# Side-chain requirements of a minibinder against UPF0102 protein BHV96_00510

The starting design is a 63-residue minibinder that lays its second strand along a strand of the target, with its second helix packed alongside. The target is UPF0102 protein BHV96_00510 from an unclassified Clostridium, possibly a single domain of it. All structures and changes in binding described here come from computation, and none is measured in the laboratory.

Target sequence: MNKLGKIGEDTATRYLEKMKYTILKRNYRNRRGEIDIIASYNRTLVIVEVKARSNNRFGNPIDAIDEIKINKIKECTKYYLYKEKIQFSEIRFDVIEIYQIKEHYVVNHIKNAF

Starting binder sequence: MKLTPRQERIVAALRKAGFPDEDIIPDSSPGQILFRPNSPDLARNRELAEEAVEVIAEVLESE

Binder I33 and F35 form backbone hydrogen bonds with target Y105 and V107. On one side of this pairing, binder I25, D27, Q32, L34 and R36 meet the target helix bearing R14, Y15 and K18. On the other, binder A49, V53, I56 and L60 cover target Y99, I101, K102, H104 and V106. Each trial mutates the incumbent, the best design so far, and is compared with it. Mutations always refer to the binder.

## The pairing strand and the loop before it

Trial 1 introduces L34→V, R36→Q and N45→Q. With these in the sequence, predicted affinity is about the same, and the incumbent stays. The shorter V34 keeps target Y15 and V107 but loses Y105. Q36 trades packing against target Y15 for a hydrogen bond to it and touches H109, while Q45, in the second helix, hydrogen-bonds to target N108 and the H109 backbone. The new polar contacts may merely offset the lost packing.

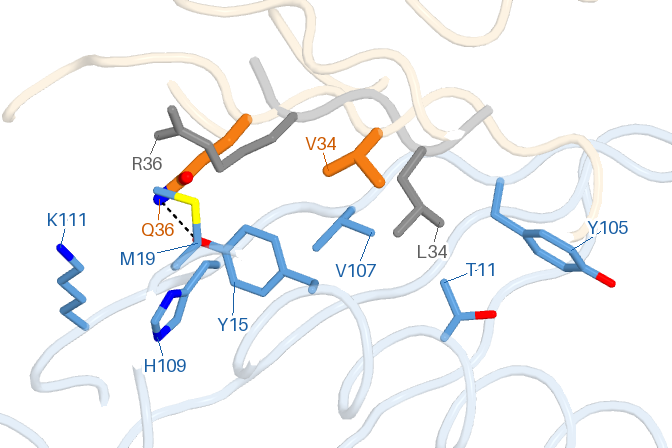
L34→V and R36→Q near target Y15, Y105, V107 and H109, with old side chains in gray, new ones in orange and target residues in blue. In every panel, a dashed line is a polar contact in that particular model; the discussion ignores those that don't recur across predictions.

Trial 2 combines P30→R, F35→V and R36→H. This variant is the stronger predicted binder and becomes the incumbent. Where the loop proline had no lasting contact, R30 lies against target R14 despite their shared charge. V35 gives up packing on target V106 but makes backbone hydrogen bonds to both Y105 and V107, and H36 reaches target M19 as well as Y15. Binder I33 also gains a backbone hydrogen bond to target H104. Tighter strand pairing may contribute, but this trial cannot divide the credit.

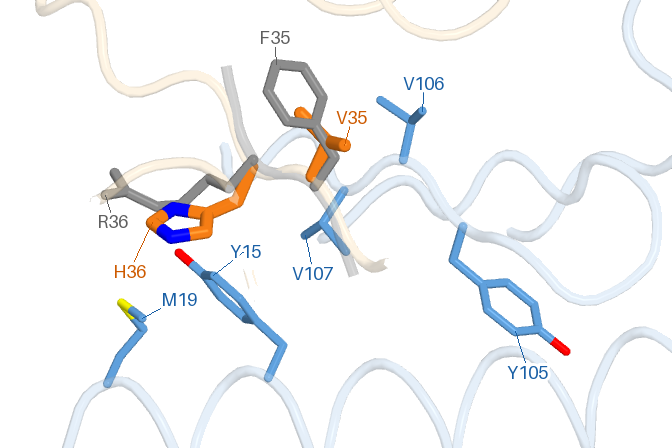
F35→V and R36→H with target Y15, M19, Y105, V106 and V107.

Trial 3 makes R30→A, which is expected to weaken the complex and is not kept. Alanine loses the contact with target R14, and a salt bridge from binder D27 to that residue does not compensate. Arginines can stack their flat guanidinium groups, which may explain why R30 is useful beside a like charge.

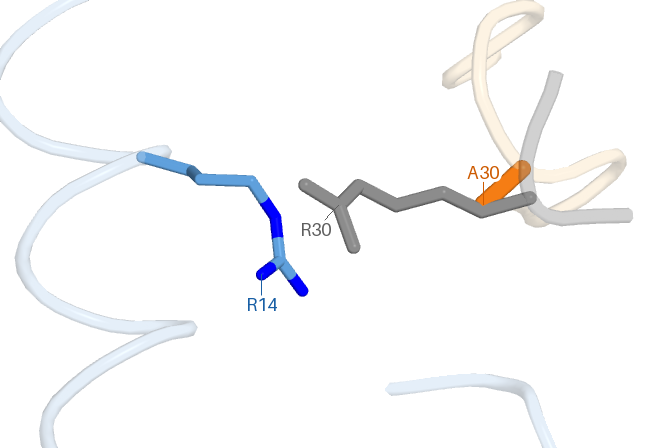
R30→A beside target R14.

Trial 4 tests V35→L, which greatly impairs modelled binding and is dropped. Leucine retains the backbone hydrogen bonds to target Y105 and V107 and adds packing on V106, although binder V53 loses target F58. These contacts hardly explain so large a loss. One possibility is that leucine favors a strand less than either valine or the original phenylalanine.

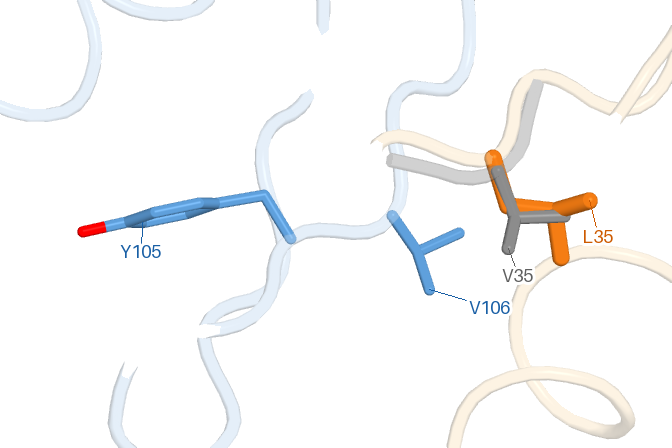
V35→L with target Y105 and V106.

Trial 5, G31→I, counts as a predicted loss for binding, so glycine remains. Glycine only grazes target E103 and H104, and isoleucine only grazes Y105. However, the neighboring binder residues Q32 and I33 lose their hydrogen bonds to target E103 and H104, respectively. A branched side chain here probably displaces the start of the strand.

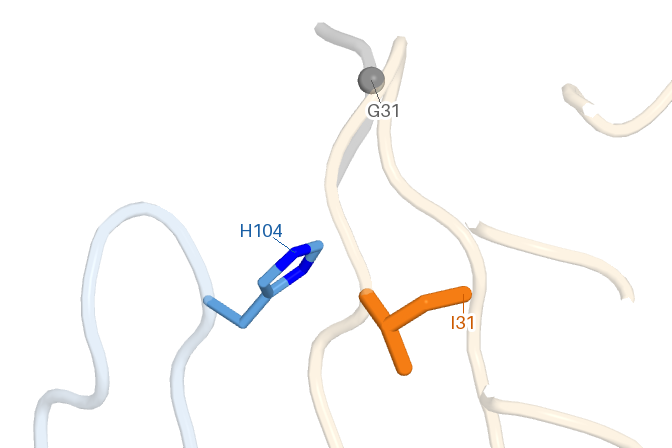
G31→I near target H104, with the old binder superposed on the new pose.

Trial 6 brings together R30→E, I33→Y and A57→T. The computed effect is unfavorable, and none is retained. E30 makes no stable contact, even though its charge complements target R14. Y33 keeps the backbone pairing with target Y105 but loses isoleucine's packing and hydrogen bond at H104. T57, like alanine, scarcely reaches target I101. Removing R30 could be enough to cause the loss, given trial 3, so the tyrosine's share is uncertain.

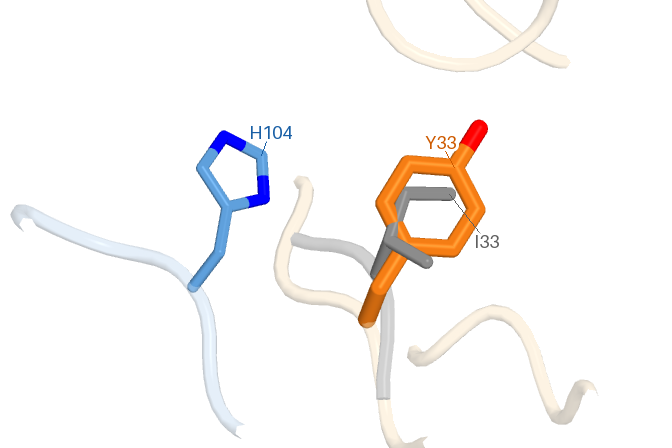
I33→Y beside target H104.

## Where the strand and the second helix meet the target hairpin

Trial 7 introduces G31→R, Q32→R and A52→F. Once they are in place, predicted affinity is far lower, and the incumbent stands. In the incumbent, Q32 hydrogen-bonds to the target E103 backbone and rests against E103 and Y105, while A52 packs against target V106. The variant cannot be placed reliably, so its contacts are unknown. Crowding at positions 31 and 52, or added positive charge near target R14, could be responsible.

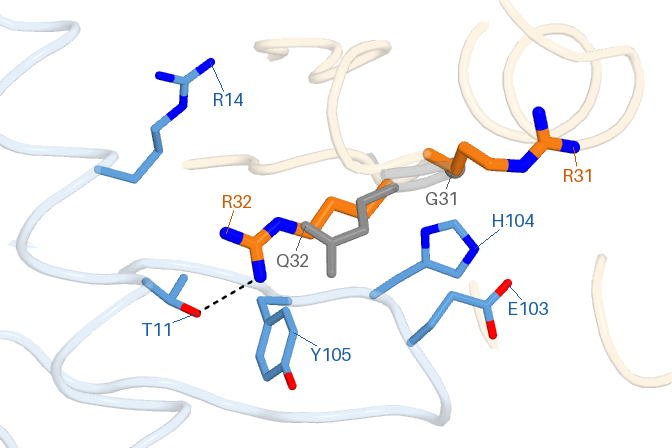
G31→R and Q32→R with target R14, E103, H104 and Y105.

Trial 8 makes I56→Y alone. The variant is by far the weaker predicted binder and is discarded. Isoleucine sits against target I101 and H104, whereas tyrosine yields no trustworthy binding arrangement. This site appears to suit a compact aliphatic group and may lack room for a long ring with a polar tip.

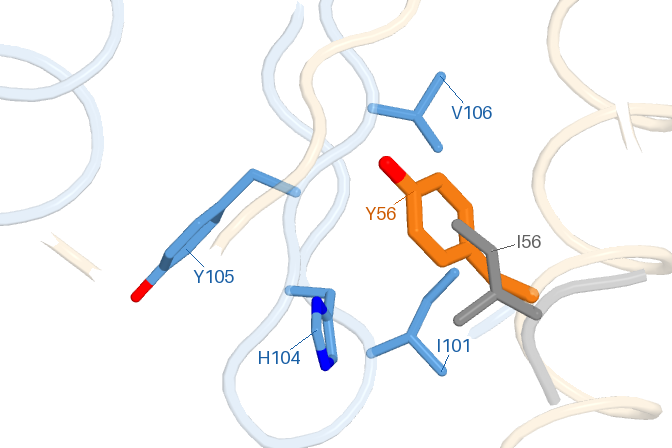
I56→Y with target I101, H104, Y105 and V106.

Trial 9 combines I33→F, A49→S and A52→L. The set is expected to weaken the complex severely and is not carried forward. Beforehand, I33 engages target H104 and Y105, A49 lightly touches target V106 and N108, and A52 rests on V106. The variant's position on the target is too uncertain to interpret. As in trial 7, enlarging residue 52 accompanies a large loss, but neither trial isolates it.

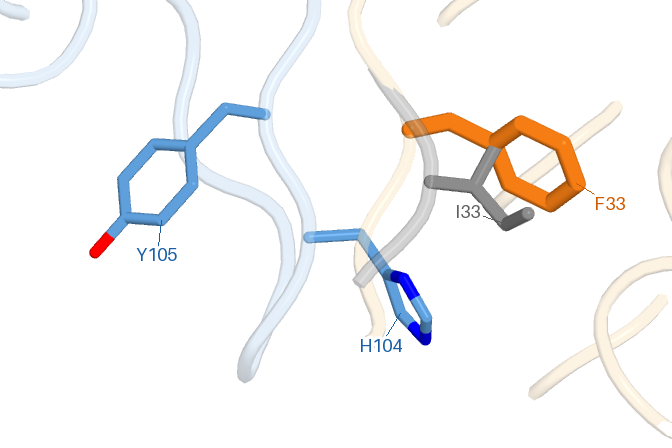
I33→F with target H104 and Y105.

## The second helix and the flanking strands

Trial 10 tests A57→R, which improves modelled binding and joins the incumbent. Both residues make only marginal contact with target I101, and the one gain is distant, between binder H36 and target V107. The contacts do not explain the improvement well.

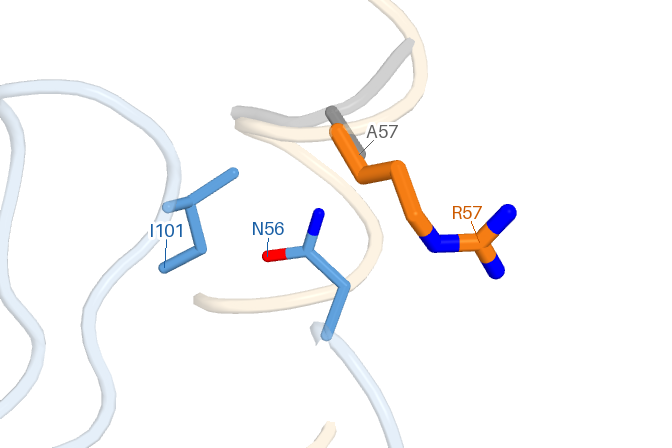
A57→R near target N56 and I101.

Trial 11, I25→H, is predicted to be roughly neutral and is not adopted. Histidine lies against target K18 from the first strand, just as isoleucine does, suggesting that this contact has no need of an aliphatic partner. Elsewhere, binder R46 gains a hydrogen bond to target Y99 and binder N45 loses one to target N108.

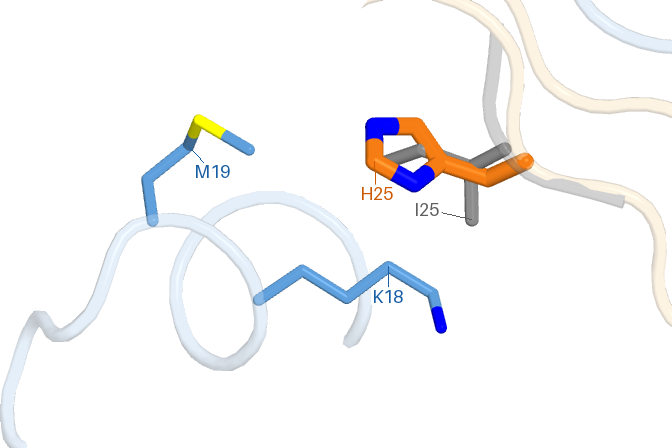
I25→H with target K18 and M19.

Trial 12 applies R46→E, R57→K and L60→M. The computed effect on binding is unfavorable, so the incumbent is unchanged. E46 exchanges a hydrogen bond to the target N60 backbone for packing against F58 and G59. K57 packs and hydrogen-bonds with target Y99, and M60 preserves leucine's contacts with target K102 and H104. Binder N45 loses its hydrogen bond to target N108. Placing a negative charge near target E97, which R46 pairs with in the starting design, may be costly, but no mutation is isolated.

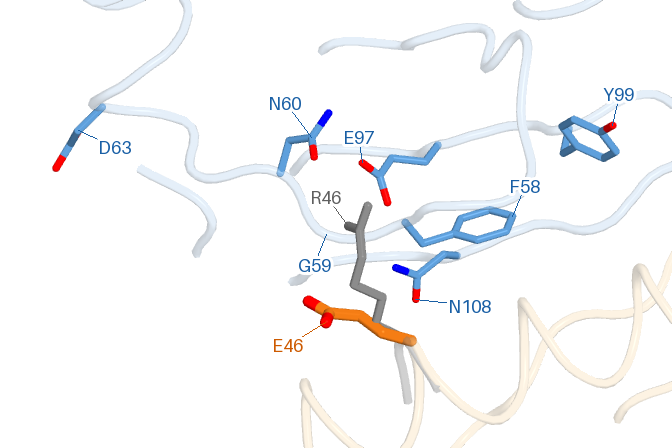
R46→E with target F58, G59, N60, E97 and Y99.

Trial 13 introduces A49→V. With valine in place, predicted affinity is higher, and the variant becomes the incumbent. Alanine only brushes target V106 and N108, whereas valine packs against both and against Y99. Its extra methyl groups probably fill a shallow gap between the helix and the target sheet.

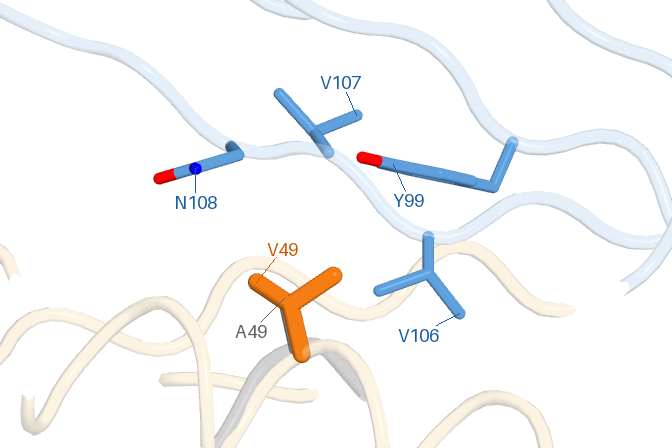
A49→V with target Y99, V106, V107 and N108.

## The edges of the interface

Trial 14 makes I25→E. The variant is predicted to bind about as well as the incumbent and is set aside. Glutamate keeps the packing against target K18 but forms no salt bridge, and binder L34 loses contact with target Y15. With isoleucine, histidine and glutamate all performing alike, this position seems permissive.

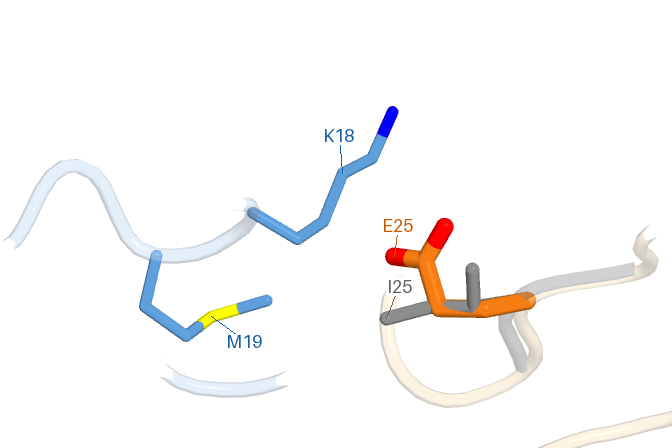
I25→E with target K18 and M19.

Trial 15 makes Q32→E, which is expected to strengthen the complex and is retained. Glutamate preserves glutamine's packing against target Y105 and adds a salt bridge to target R14. Since the side chains are nearly identical in shape, the charge is the likely source of the gain. It may also ease the repulsion between binder R30 and target R14.

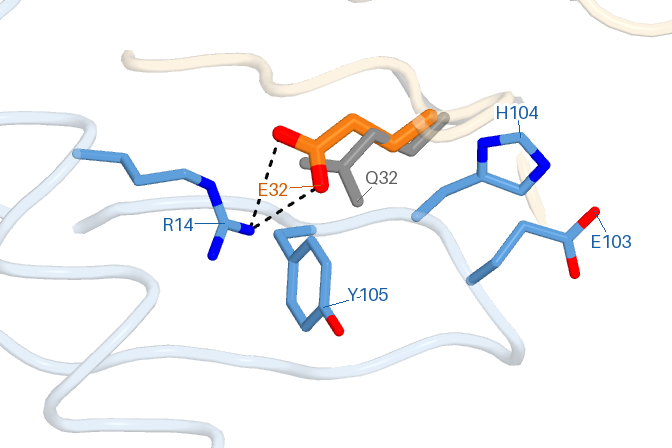
Q32→E with target R14, E103, H104 and Y105.

Trial 16 tests L42→V, which leaves modelled binding essentially where it was, so leucine stays. Valine largely withdraws from target I110, and binder H36 loses contact with target V107. The packing at this end of the helix appears to contribute little.

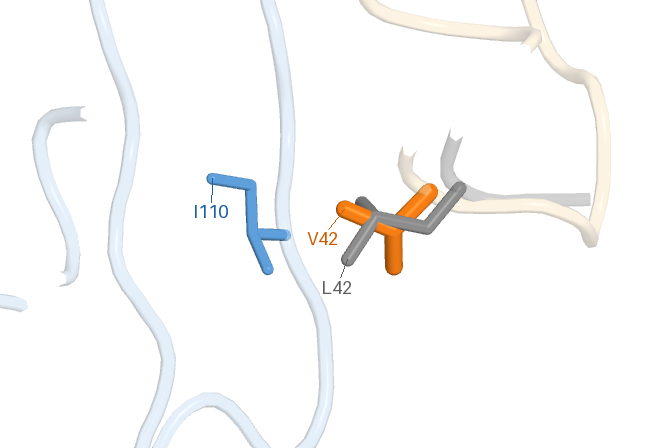
L42→V beside target I110.

## What the target favors

The best design overall is the incumbent from trial 15, carrying P30→R, Q32→E, F35→V, R36→H, A49→V and A57→R. It has a confidently modelled interface and is predicted to bind far better than the starting design.

Final binder sequence: MKLTPRQERIVAALRKAGFPDEDIIPDSSRGEILVHPNSPDLARNRELVEEAVEVIREVLESE

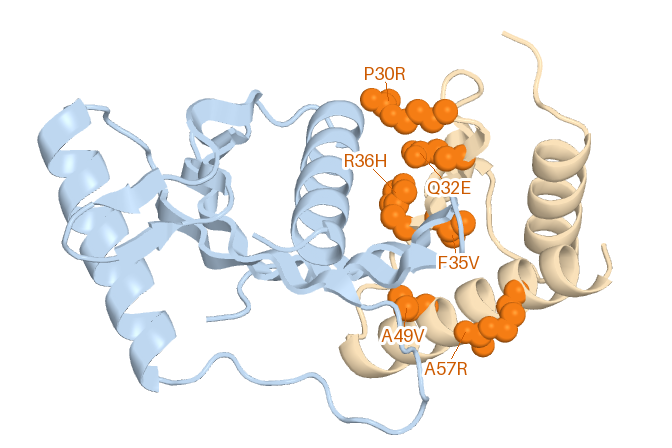
The final complex, with the target in pale blue, the binder in pale orange and side chains that differ from the start as orange spheres.

The predictions favor a binder strand that pairs with target Y105 and V107 through I33 and V35, preceded by glycine at 31. Target R14 is best served by glutamate at binder position 32 and arginine at 30. Binder H36 covers target Y15 and M19, though its individual benefit is untested.

On the helix, the predictions favor compact hydrophobic residues, with binder V49, A52, V53 and I56 covering target Y99, I101, H104 and V106. Arginine is preferred to alanine at 57 for reasons that remain unclear, while positions 25 and 42 tolerate the substitutions tried.

The clearest changes to avoid are alanine at 30, isoleucine at 31, leucine at 35 and tyrosine at 56. Aromatic residues at 33, larger residues at 52 and glutamate at 46 are also suspect, although their predicted losses come only from combined mutations.